Minibinder variants against Arabidopsis probable nucleoredoxin 3

The target was the thioredoxin domain of probable nucleoredoxin 3 from Arabidopsis thaliana.

Target sequence: LYSILAAEGIEFLLSHSGEVPLEYIHGKTICLFFSAIWCRPCKDFTPELIKLYENLQNRGEELEIIFVSFDHDMTSFYEHFWCMPWLAVPFNLSLLNKLRDKYGISRIPSLVPLYSDEISVAEDVIGLIEDYGSEAFPFTKKRKEELKAIDDSKR

Starting binder sequence: SPPRALLERVKKLPEEEIKDKLDEIAEEIYNLMKEYGVLEELNMEGLSLEELKKIIVIKPDTSPEEIRKHMLFFVNLIIAHDARMRRARGRPQ

Backbone model:
């Protein structure tokens, strides 16, 4: 899984403490979070994602979120990143373009779970989180169907 | 090394002195980032010292301990970058 990021040219990640070697994320479930400080929906969503992240950590899930910034300069990137408890891809426009194209990002916020096998990801992960909070994890089509079935049984 | 010496100075700086030493330490960080090539790596080549100071503080009411964390972040980046460059130079051809 971390080799997928290495293939895109990522040599290290950032934490609030500095560089983190890419090996740090080995064995974790990884989500790319595409966001920017100029994006009002992104800023509105970030607190919800923080709650989800903290809930999953408390449950012992090994989830890591990696911020991929659409910000226009380092100052905006840093200000936005410092509001997040997770990791980030280094601020680099060429790298952003590669990741945007690879994952087909047409709007932000976007949350993209990365799986190393053929697990199908739900089409609207942001919406699923808004509807179900941390119960949306692991954000798969199977999980979305399970949640819908639970909702239907309550009728 | 100069980045490691700065790291220890920032770690040991009394909380009440952090804001008074901001200009001096930010300038040292900035000069080391230039010297060690870190500004290019972080896409900050056009960044002024004054902009770095604003990044380190972020908000006018940022606590001294939070300012320390921002200082440590950048010093740690310099140290890590230098270590990666040293390993790259030492590789066999």
């Amino acid at each position: 899984l971390y080799s997928i990021l290495a293939a895109e040219g990522i040599e290290f990640l950032l934490s609030h403490s500095g560089e983190v070697p890419l090996e740090y994320i080995h064995g974790k479930t990884i989500c790319l979070f595409f966001s920017a400080i100029w994006c009002r929906p992104c800023k509105d969503f970030t607190p919800e994602l923080i709650k989800l992240y903290e809930n999953l950590q408390n449950r012992g899930e090994e989830l890591e979120i990696i911020f991929v910034s659409f910000d226009h300069d380092m100052t905006s990137f840093y200000e936005h990143f410092w509001c997040m408890p997770w990791l980030a891809v280094p601020f680099n426009l060429s790298l952003l373009n590669k990741l945007r194209d690879k994952y087909g990002i047409s709007r932000i916020p976007s949350l993209v779970p990365l799986y190393s096998d053929e697990i199908s990801v739900a089409e609207d992960v942001i919406g699923l989180i808004e509807d179900y909070g941390s119960e949306a994890f692991p954000f798969t089509k199977k999980r979305k169907e399970e949640l819908k079935a639970i909702d239907d049984s309550k009728r | 090394s100069p980045p490691r010496a700065l790291l220890e100075r920032v770690k040991k700086l009394p909380e009440e002195e952090i804001k008074d030493k901001l200009d001096e330490i930010a300038e040292e960080i900035y000069n080391l980032m230039k010297e060690y090539g870190v500004l290019e790596e972080l896409n900050m080549e056009g960044l002024s010292l004054e902009e770095l100071k604003k990044i380190i503080v972020i908000k006018p009411d940022t606590s001294p301990e939070e300012i320390r964390k921002h200082m440590l972040f950048f010093v740690n980046l310099i140290i890590a970058h230098d270590a990666r460059m040293r390993r790259a130079r030492g590789r066999p051809q």

All structures and outcomes below were predicted by a structural model, and none was verified by measurement.

1. The starting design served as the first template and received Glu41→Ile and Asn76→Gly. Glu41 had rested on target Phe12, near the like-charged target Glu19, and Asn76 had hydrogen-bonded to the backbone of target Ser17. Carrying both mutations, the binder was predicted to bind about as well as the template, which was kept. Ile41 still met target Phe12, while Gly76 made no lasting contact. Relief of charge repulsion may have offset the lost hydrogen bond, or neither mattered much.

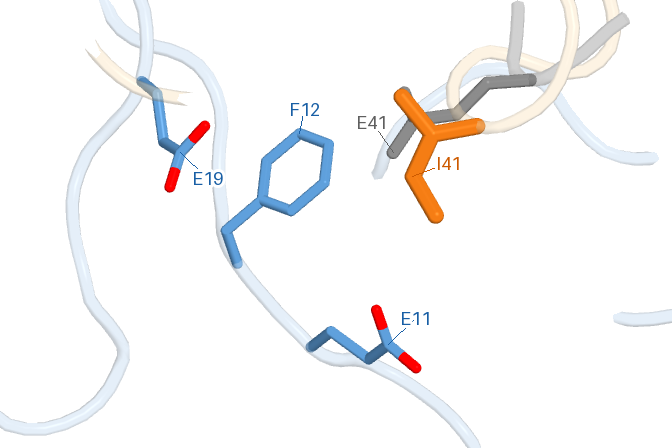
Glu41→Ile near target Glu11, Phe12 and Glu19, with the old side chain gray, the new one orange and target residues blue. The close-ups each come from a single predicted structure, whose polar contacts are dashed; the discussion ignores those that don't recur across predictions.

2. This variant combined Asn43→Val, Ile58→Thr and His70→Leu. Asn43 had grazed target Phe91 and Asn92. Ile58 and His70 had both lain against target Tyr78 and Trp82, with His70 hydrogen-bonding to each. The set was annotated as affinity-reducing in the prediction. Val43 met target Asn92, but Thr58 and Leu70 reached only target Trp82. Losing the polar side chain at 70 was one plausible cause, though it was not tested alone.

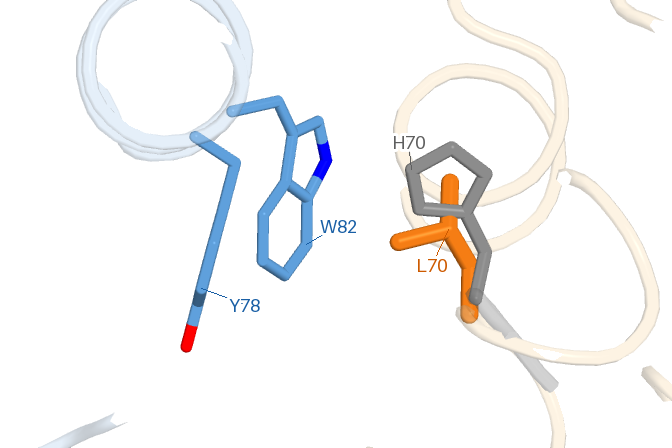
His70→Leu beside target Tyr78 and Trp82.

3. Asn76→Leu and Arg84→Lys both fell in binder helix 5. Asn76 had bonded to the backbone of target Ser17, while Arg84 had formed salt bridges with target Glu11 and Glu19 and leaned on target Phe12. The computed binding call was greatly weakened relative to the template. The binder could not be placed reliably, so no new contacts could be read. Lysine kept the charge but may have lacked the reach and flat, hydrogen-bonding head of arginine.

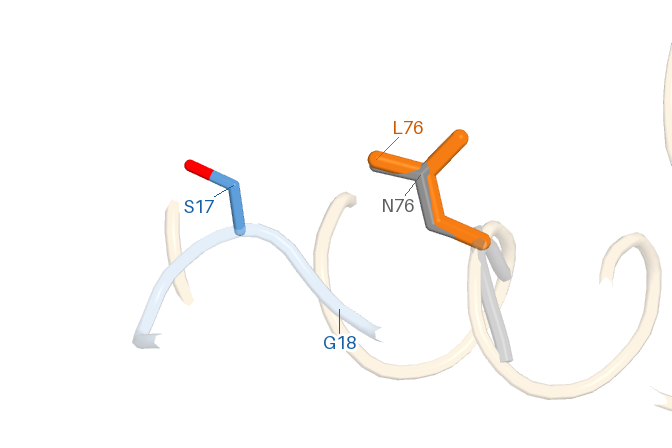
Asn76→Leu near target Ser17 and Gly18, with the variant laid onto the template's pose.

4. Leu42→Glu and Asn43→Glu placed adjacent acids where binder helix 3 gave way to a loop. Leu42 had brushed target Met74 and Phe91, and Asn43 target Phe91 and Asn92. When binding was modelled, the result was a large loss relative to the template. Neither glutamate found a firm partner, binder Glu41 left target Phe12, and binder Met44 left target Met74. Charges that prefer water probably suited this largely nonpolar patch poorly.

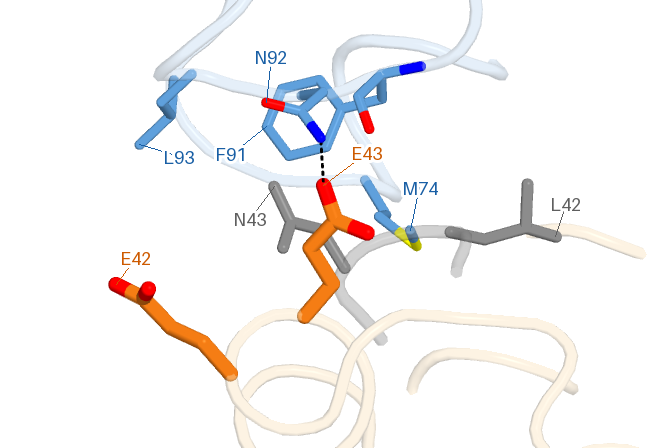
Leu42→Glu and Asn43→Glu near target Met74, Phe91 and Asn92.

5. The mutations were Leu42→Gln, Lys59→Pro and His70→Gly. Leu42 had only skimmed the target, loop residue Lys59 had no regular partner, and His70 had bonded to target Tyr78 and Trp82. Together they left the binder's predicted hold looser than the template's. Gln42 reached target Phe12, but Pro59 and Gly70 engaged nothing steadily, and binder Arg84 lost its bridge to target Glu11. Glycine may have cost both packing against the target's rings and stability in helix 5.

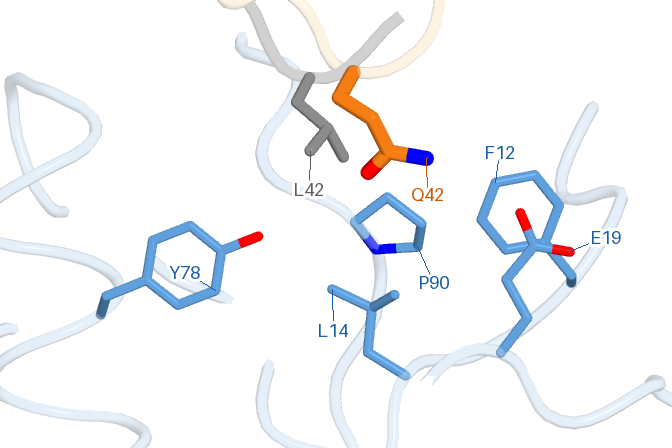
Leu42→Gln among target Phe12, Leu14, Tyr78 and Pro90.

6. Asn43→Leu came with His70→Val and Phe73→Ile. Asn43 had lightly touched target Phe91 and Asn92, His70 had engaged target Tyr78 and Trp82, and Phe73 had spanned those rings and target His16 and Gly18. What the trio did, in the model, was sharply reduce binding. No dependable arrangement of the complex emerged. Valine and isoleucine branch close to the backbone and may have fitted this face of helix 5 badly.

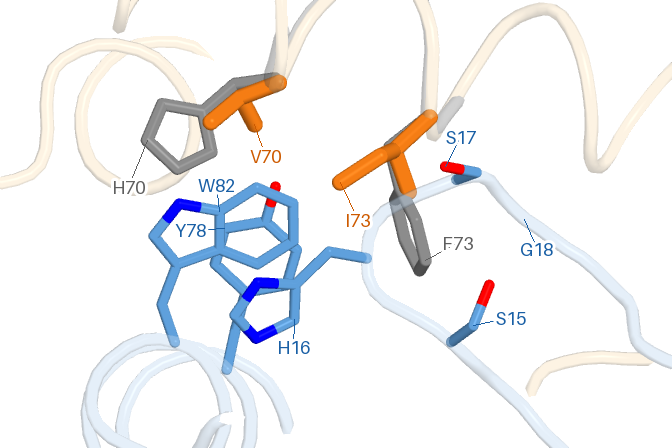
Phe73→Ile and His70→Val, overlaid on the template's pose, near target His16, Gly18, Tyr78 and Trp82.

7. Ala80→Ser in helix 5 was paired with Arg91→Glu near the binder's C-terminus. Ala80 had sat against target Glu19, and Arg91 had no steady contact. With these mutations the binder was predicted to be stronger than the template, and it became the new template. Ser80 added a hydrogen bond to the backbone of target Glu19. Binder Leu42 gained target Phe12, and binder Ile55 gained target Met74 and a backbone hydrogen bond to target Trp82, while binder Ile58 and His70 left target Tyr78. The serine bond may have helped in this setting, but its effect could not be separated from the charge reversal at 91.

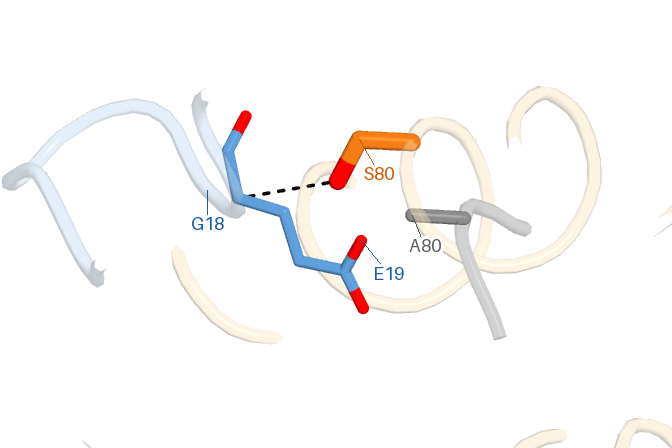
Ala80→Ser beside target Gly18 and Glu19.

8. The new template received Pro60→Ser and Asn76→Arg. Pro60, in a loop, had no consistent target contact, and Asn76 had rested on target Ser17. The predicted annotation was affinity-neutral, and the template stayed. Arg76 also rested on target Ser17, Ser60 remained unengaged, and binder Leu77 picked up target Glu19. Position 76 seemed to accept a long polar side chain without profiting from it.

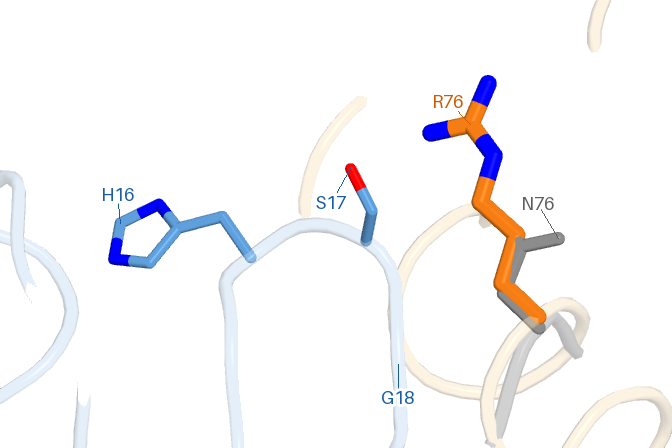
Asn76→Arg alongside target His16, Ser17 and Gly18.

9. His70→Ile and Asn76→Thr replaced helix 5 residues that had touched target Trp82 and Ser17, respectively. The modelled call on binding was much weaker than the template. Ile70 stayed on target Trp82, but Thr76 only grazed target Ser17 and Gly18. Target Trp82 lost its contacts with binder Phe74 and the Ile55 backbone, and target Glu11 its bridge to binder Arg84. Two β-branched residues may have unsettled the helix enough to disturb contacts along its length.

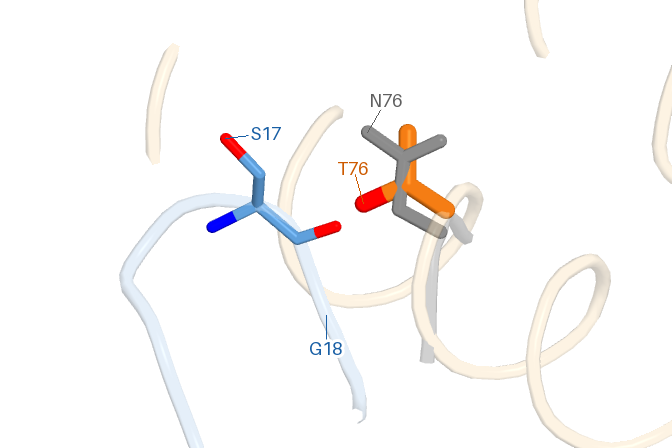
Asn76→Thr next to target Ser17 and Gly18.

10. This variant carried Leu42→Tyr, His70→Trp and Leu77→Asp. Leu42 had contacted target Phe12 and Pro90, His70 target Trp82, and Leu77 target Gly18. Binding was examined computationally, and the result was a heavy loss against the template. The model settled on no trustworthy placement. The larger rings may have crowded the interface, or Asp77 may have buried a charge near acidic target Glu19.

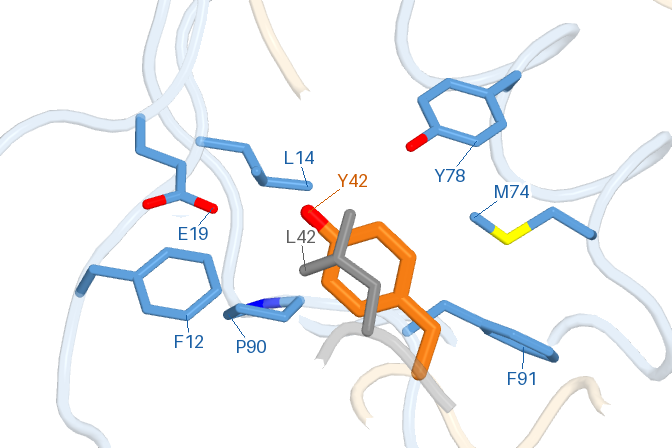
Leu42→Tyr among target Phe12, Leu14, Tyr78 and Pro90.

11. Asn43→Ile, Lys54→Arg and Phe74→Lys were made together. Asn43 had skimmed target Met74, Phe91 and Asn92, Lys54 in helix 4 had no stable partner, and Phe74 in helix 5 had pressed against target Tyr78 and Trp82. The mutations left the expected hold on the target far looser, and the binding geometry became uncertain. Replacing a ring with a charged group in the aromatic cluster was a likely cause, although the other mutations could have contributed.

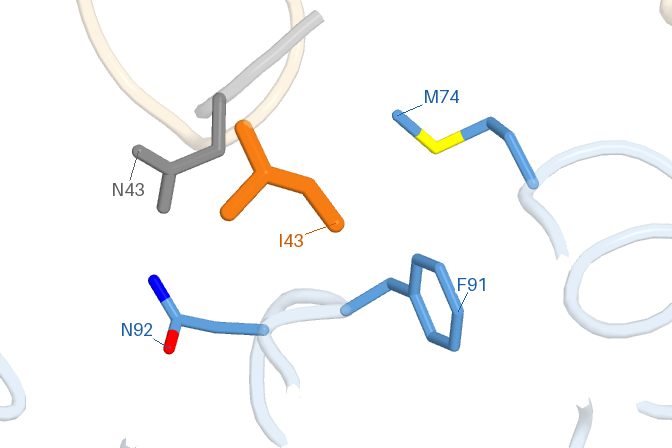
Asn43→Ile near target Met74, Phe91 and Asn92.

12. Phe73→Val was joined by Ser80→Arg. Phe73 had covered target Ser15, His16, Tyr78 and Trp82, and Ser80 had bonded to the backbone of target Glu19. The pair's predicted effect, basically, was to reduce binding severely. No reliable complex was obtained. Valine offered neither a broad ring nor a polar group, and arginine was possibly too large for a site so near the target backbone.

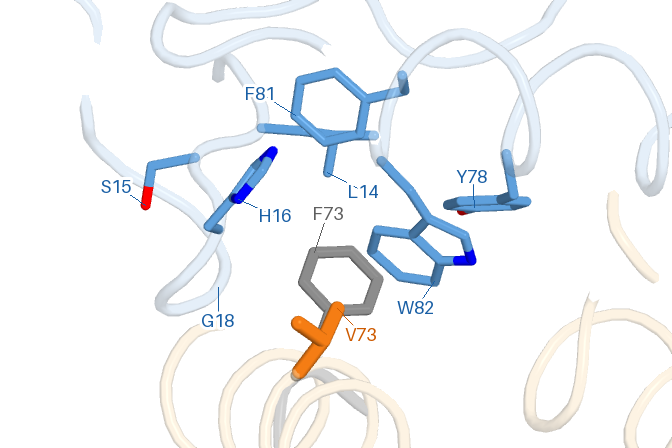
Phe73→Val, superimposed on the template's pose, near target Ser15, His16, Tyr78 and Trp82.

13. The next mutations were Leu42→Trp, Leu77→Thr and Arg84→Gly. Leu42 had lain on target Phe12 and Pro90, Leu77 on target Gly18, and Arg84 had bridged target Glu11 and Glu19 while touching target Phe12. Carrying all three, the binder was predicted to be far weaker than the template. Its position on the target was unresolved. Glycine could form no salt bridge, which may explain part of the loss, alongside the added bulk at 42 and the reduced nonpolar surface at 77.

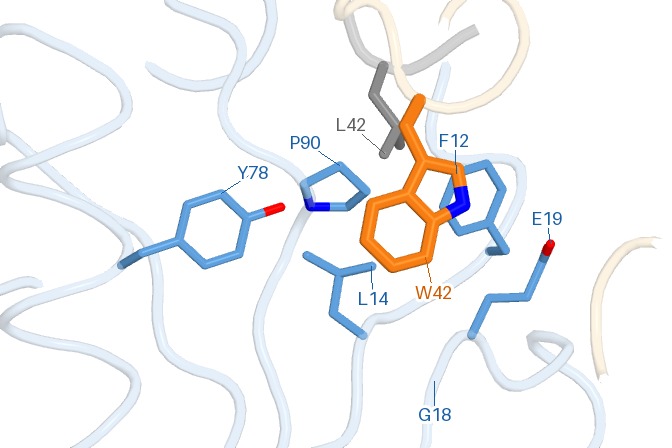
Leu42→Trp among target Phe12, Leu14, Tyr78 and Pro90.

14. His70→Arg and Phe73→Asn changed neighboring turns of helix 5. His70 had touched target Trp82, and Phe73 target Ser15, His16, Tyr78 and Trp82. The computed annotation was affinity-enhancing, and this variant became the template. Arg70 lay against target Trp82, while Asn73 kept target His16 and Trp82 and hydrogen-bonded to the backbone of target Gly18. Binder Met44, Leu47 and Leu77 gained target Tyr78, Met74 and Glu19, respectively, and binder Ser80 lost its hydrogen bond. A cation–π interaction from Arg70 was a plausible benefit, with the Asn73 bond perhaps compensating for the missing ring, but neither mutation was tested alone.

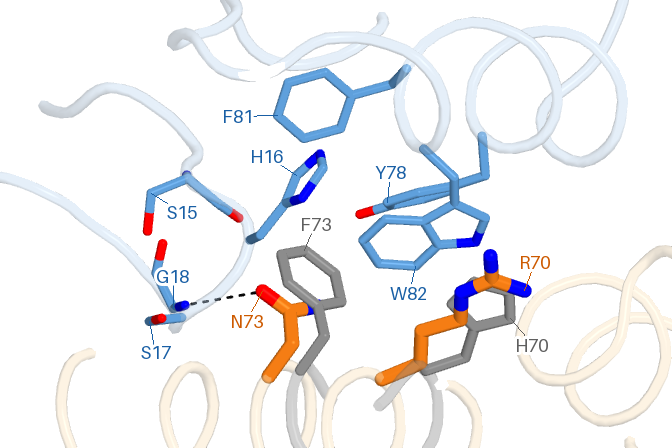
Phe73→Asn and His70→Arg with target His16, Gly18, Tyr78 and Trp82.

15. Ile55→Ser in helix 4 was combined with Ile58→Arg in the following loop. Ile55 had nestled against target Met74, Thr75 and Tyr78, its backbone bonded to target Trp82, and Ile58 had met target Glu79 and Trp82. Predicted binding was called greatly weakened relative to the template. The model gave no firm docking arrangement. Serine probably could not replace the nonpolar bulk of Ile55 against the target helix, though Arg58 may also have interfered.

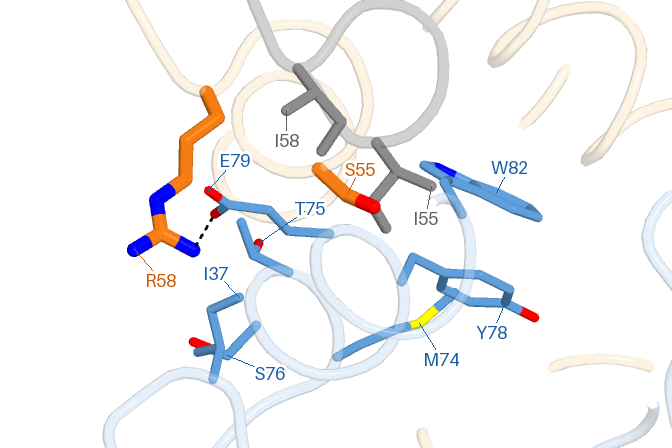
Ile55→Ser and Ile58→Arg facing target Met74, Thr75, Tyr78, Glu79 and Trp82.

16. Leu47→Val came with Asn73→Phe and Ser80→Ala, both returns to starting residues. Loop residue Leu47 had touched target Met74, Asn73 target His16, Gly18 and Trp82, and Ser80 target Glu19. Modelled binding showed a gain over the template, and all three mutations were carried forward. Val47 and Ala80 kept their predecessors' partners, while Phe73 spread across target Leu14, Ser15, His16, Gly18, Tyr78, Phe81 and Trp82. Binder Asn43 gained a hydrogen bond to the backbone of target Phe91, although binder Met44 left target Tyr78 and binder Phe74 left target Trp82. The ring probably filled the space between target loop and helix better than asparagine, and Ser80 had no hydrogen bond to the target left to lose. The gain still belonged to the set as a whole.

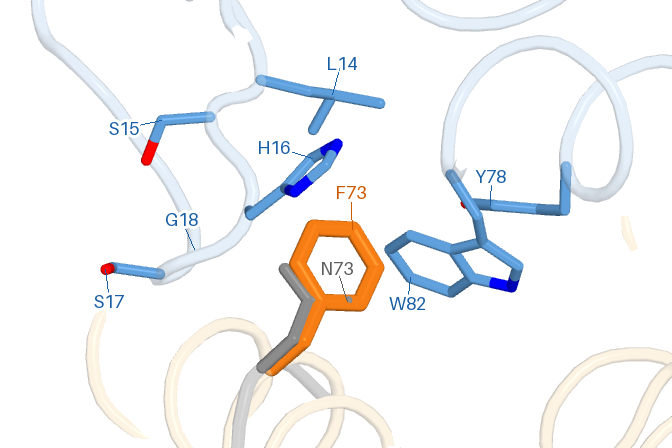
Asn73→Phe among target Leu14, Ser15, His16, Gly18, Tyr78 and Trp82.

17. This template received Met44→Leu and Arg84→Asn. Loop residue Met44 had contacted target Met74, and Arg84 had lain on target Phe12 with a salt bridge to target Glu19. The pair left the computed hold looser than the template's. Leu44 kept target Met74, but Asn84 made only a hydrogen bond to target Glu19, and binder Phe73 lost target Phe81. The short, neutral amide at 84 seemed the likelier cause.

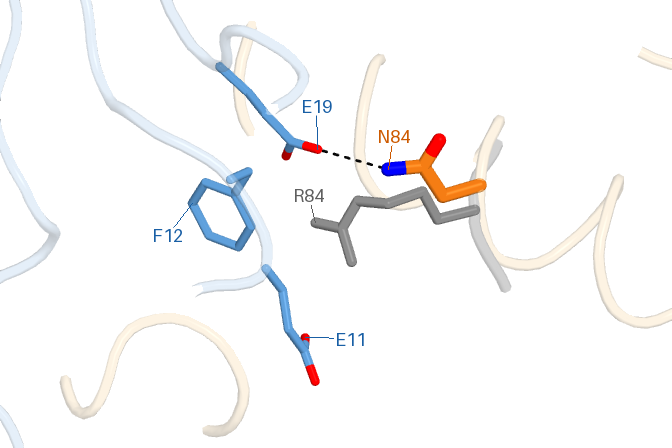
Arg84→Asn near target Glu11, Phe12 and Glu19.

18. Ile58→Ala was paired with Leu72→Ile. Ile58 had rested on target Glu79 and Trp82, and Leu72 in helix 5 had no persistent target contact. What the mutations did was leave predicted binding about as it was, so the template was retained. Ala58 merely brushed target Trp82, and Ile72 remained unengaged. The packing supplied by Ile58 appeared dispensable in this background.

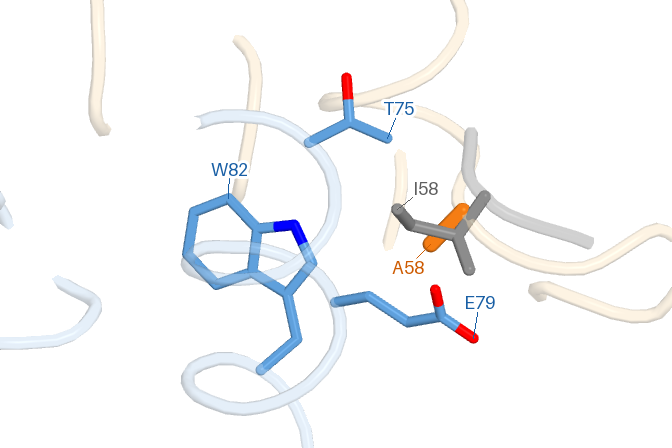
Ile58→Ala near target Thr75, Glu79 and Trp82.

The best design of the series was variant 16, which differed from the start by Leu47→Val, His70→Arg and Arg91→Glu. It was predicted to bind far better than the starting design, and its interface was modelled with confidence.

Final binder sequence: SPPRALLERVKKLPEEEIKDKLDEIAEEIYNLMKEYGVLEELNMEGVSLEELKKIIVIKPDTSPEEIRKRMLFFVNLIIAHDARMRRARGEPQ

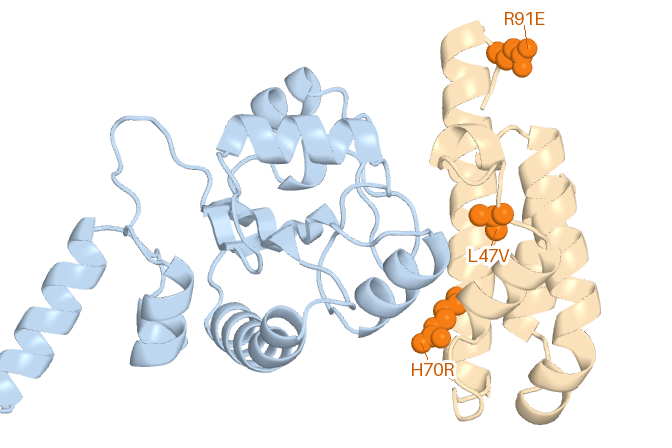
The whole final complex, with the target pale blue, the binder pale orange and side chains that differ from the start as orange spheres.

Every variant carried several mutations, so the preferences at single positions remained inferences. The predictions favored a binder that covered both the target helix bearing Met74, Tyr78 and Trp82 and the target loop from Glu11 to Glu19. Binder Phe73 joined these surfaces, supported by nonpolar side chains at binder positions 42, 44, 47, 55, 74 and 77. Asparagine at 73 appeared in an improved variant, but the best design had the ring. Arginine was favored at binder 70, against target Trp82, and at binder 84, against target Phe12 and Glu19. Binder 80 suited a small residue such as alanine or serine, and binder 43 an asparagine able to bond to the target backbone. Binder positions 41, 58 and 76 tolerated some changes.

The predictions disfavored binders with nonpolar residues or glycine at 70, β-branched residues at 73, or shorter replacements for Arg84. They also argued against polar or aromatic replacements for Leu42, acidic or aliphatic ones for Asn43, a bulky side chain at 80, and polar or charged groups at the packing positions 55, 74 and 77.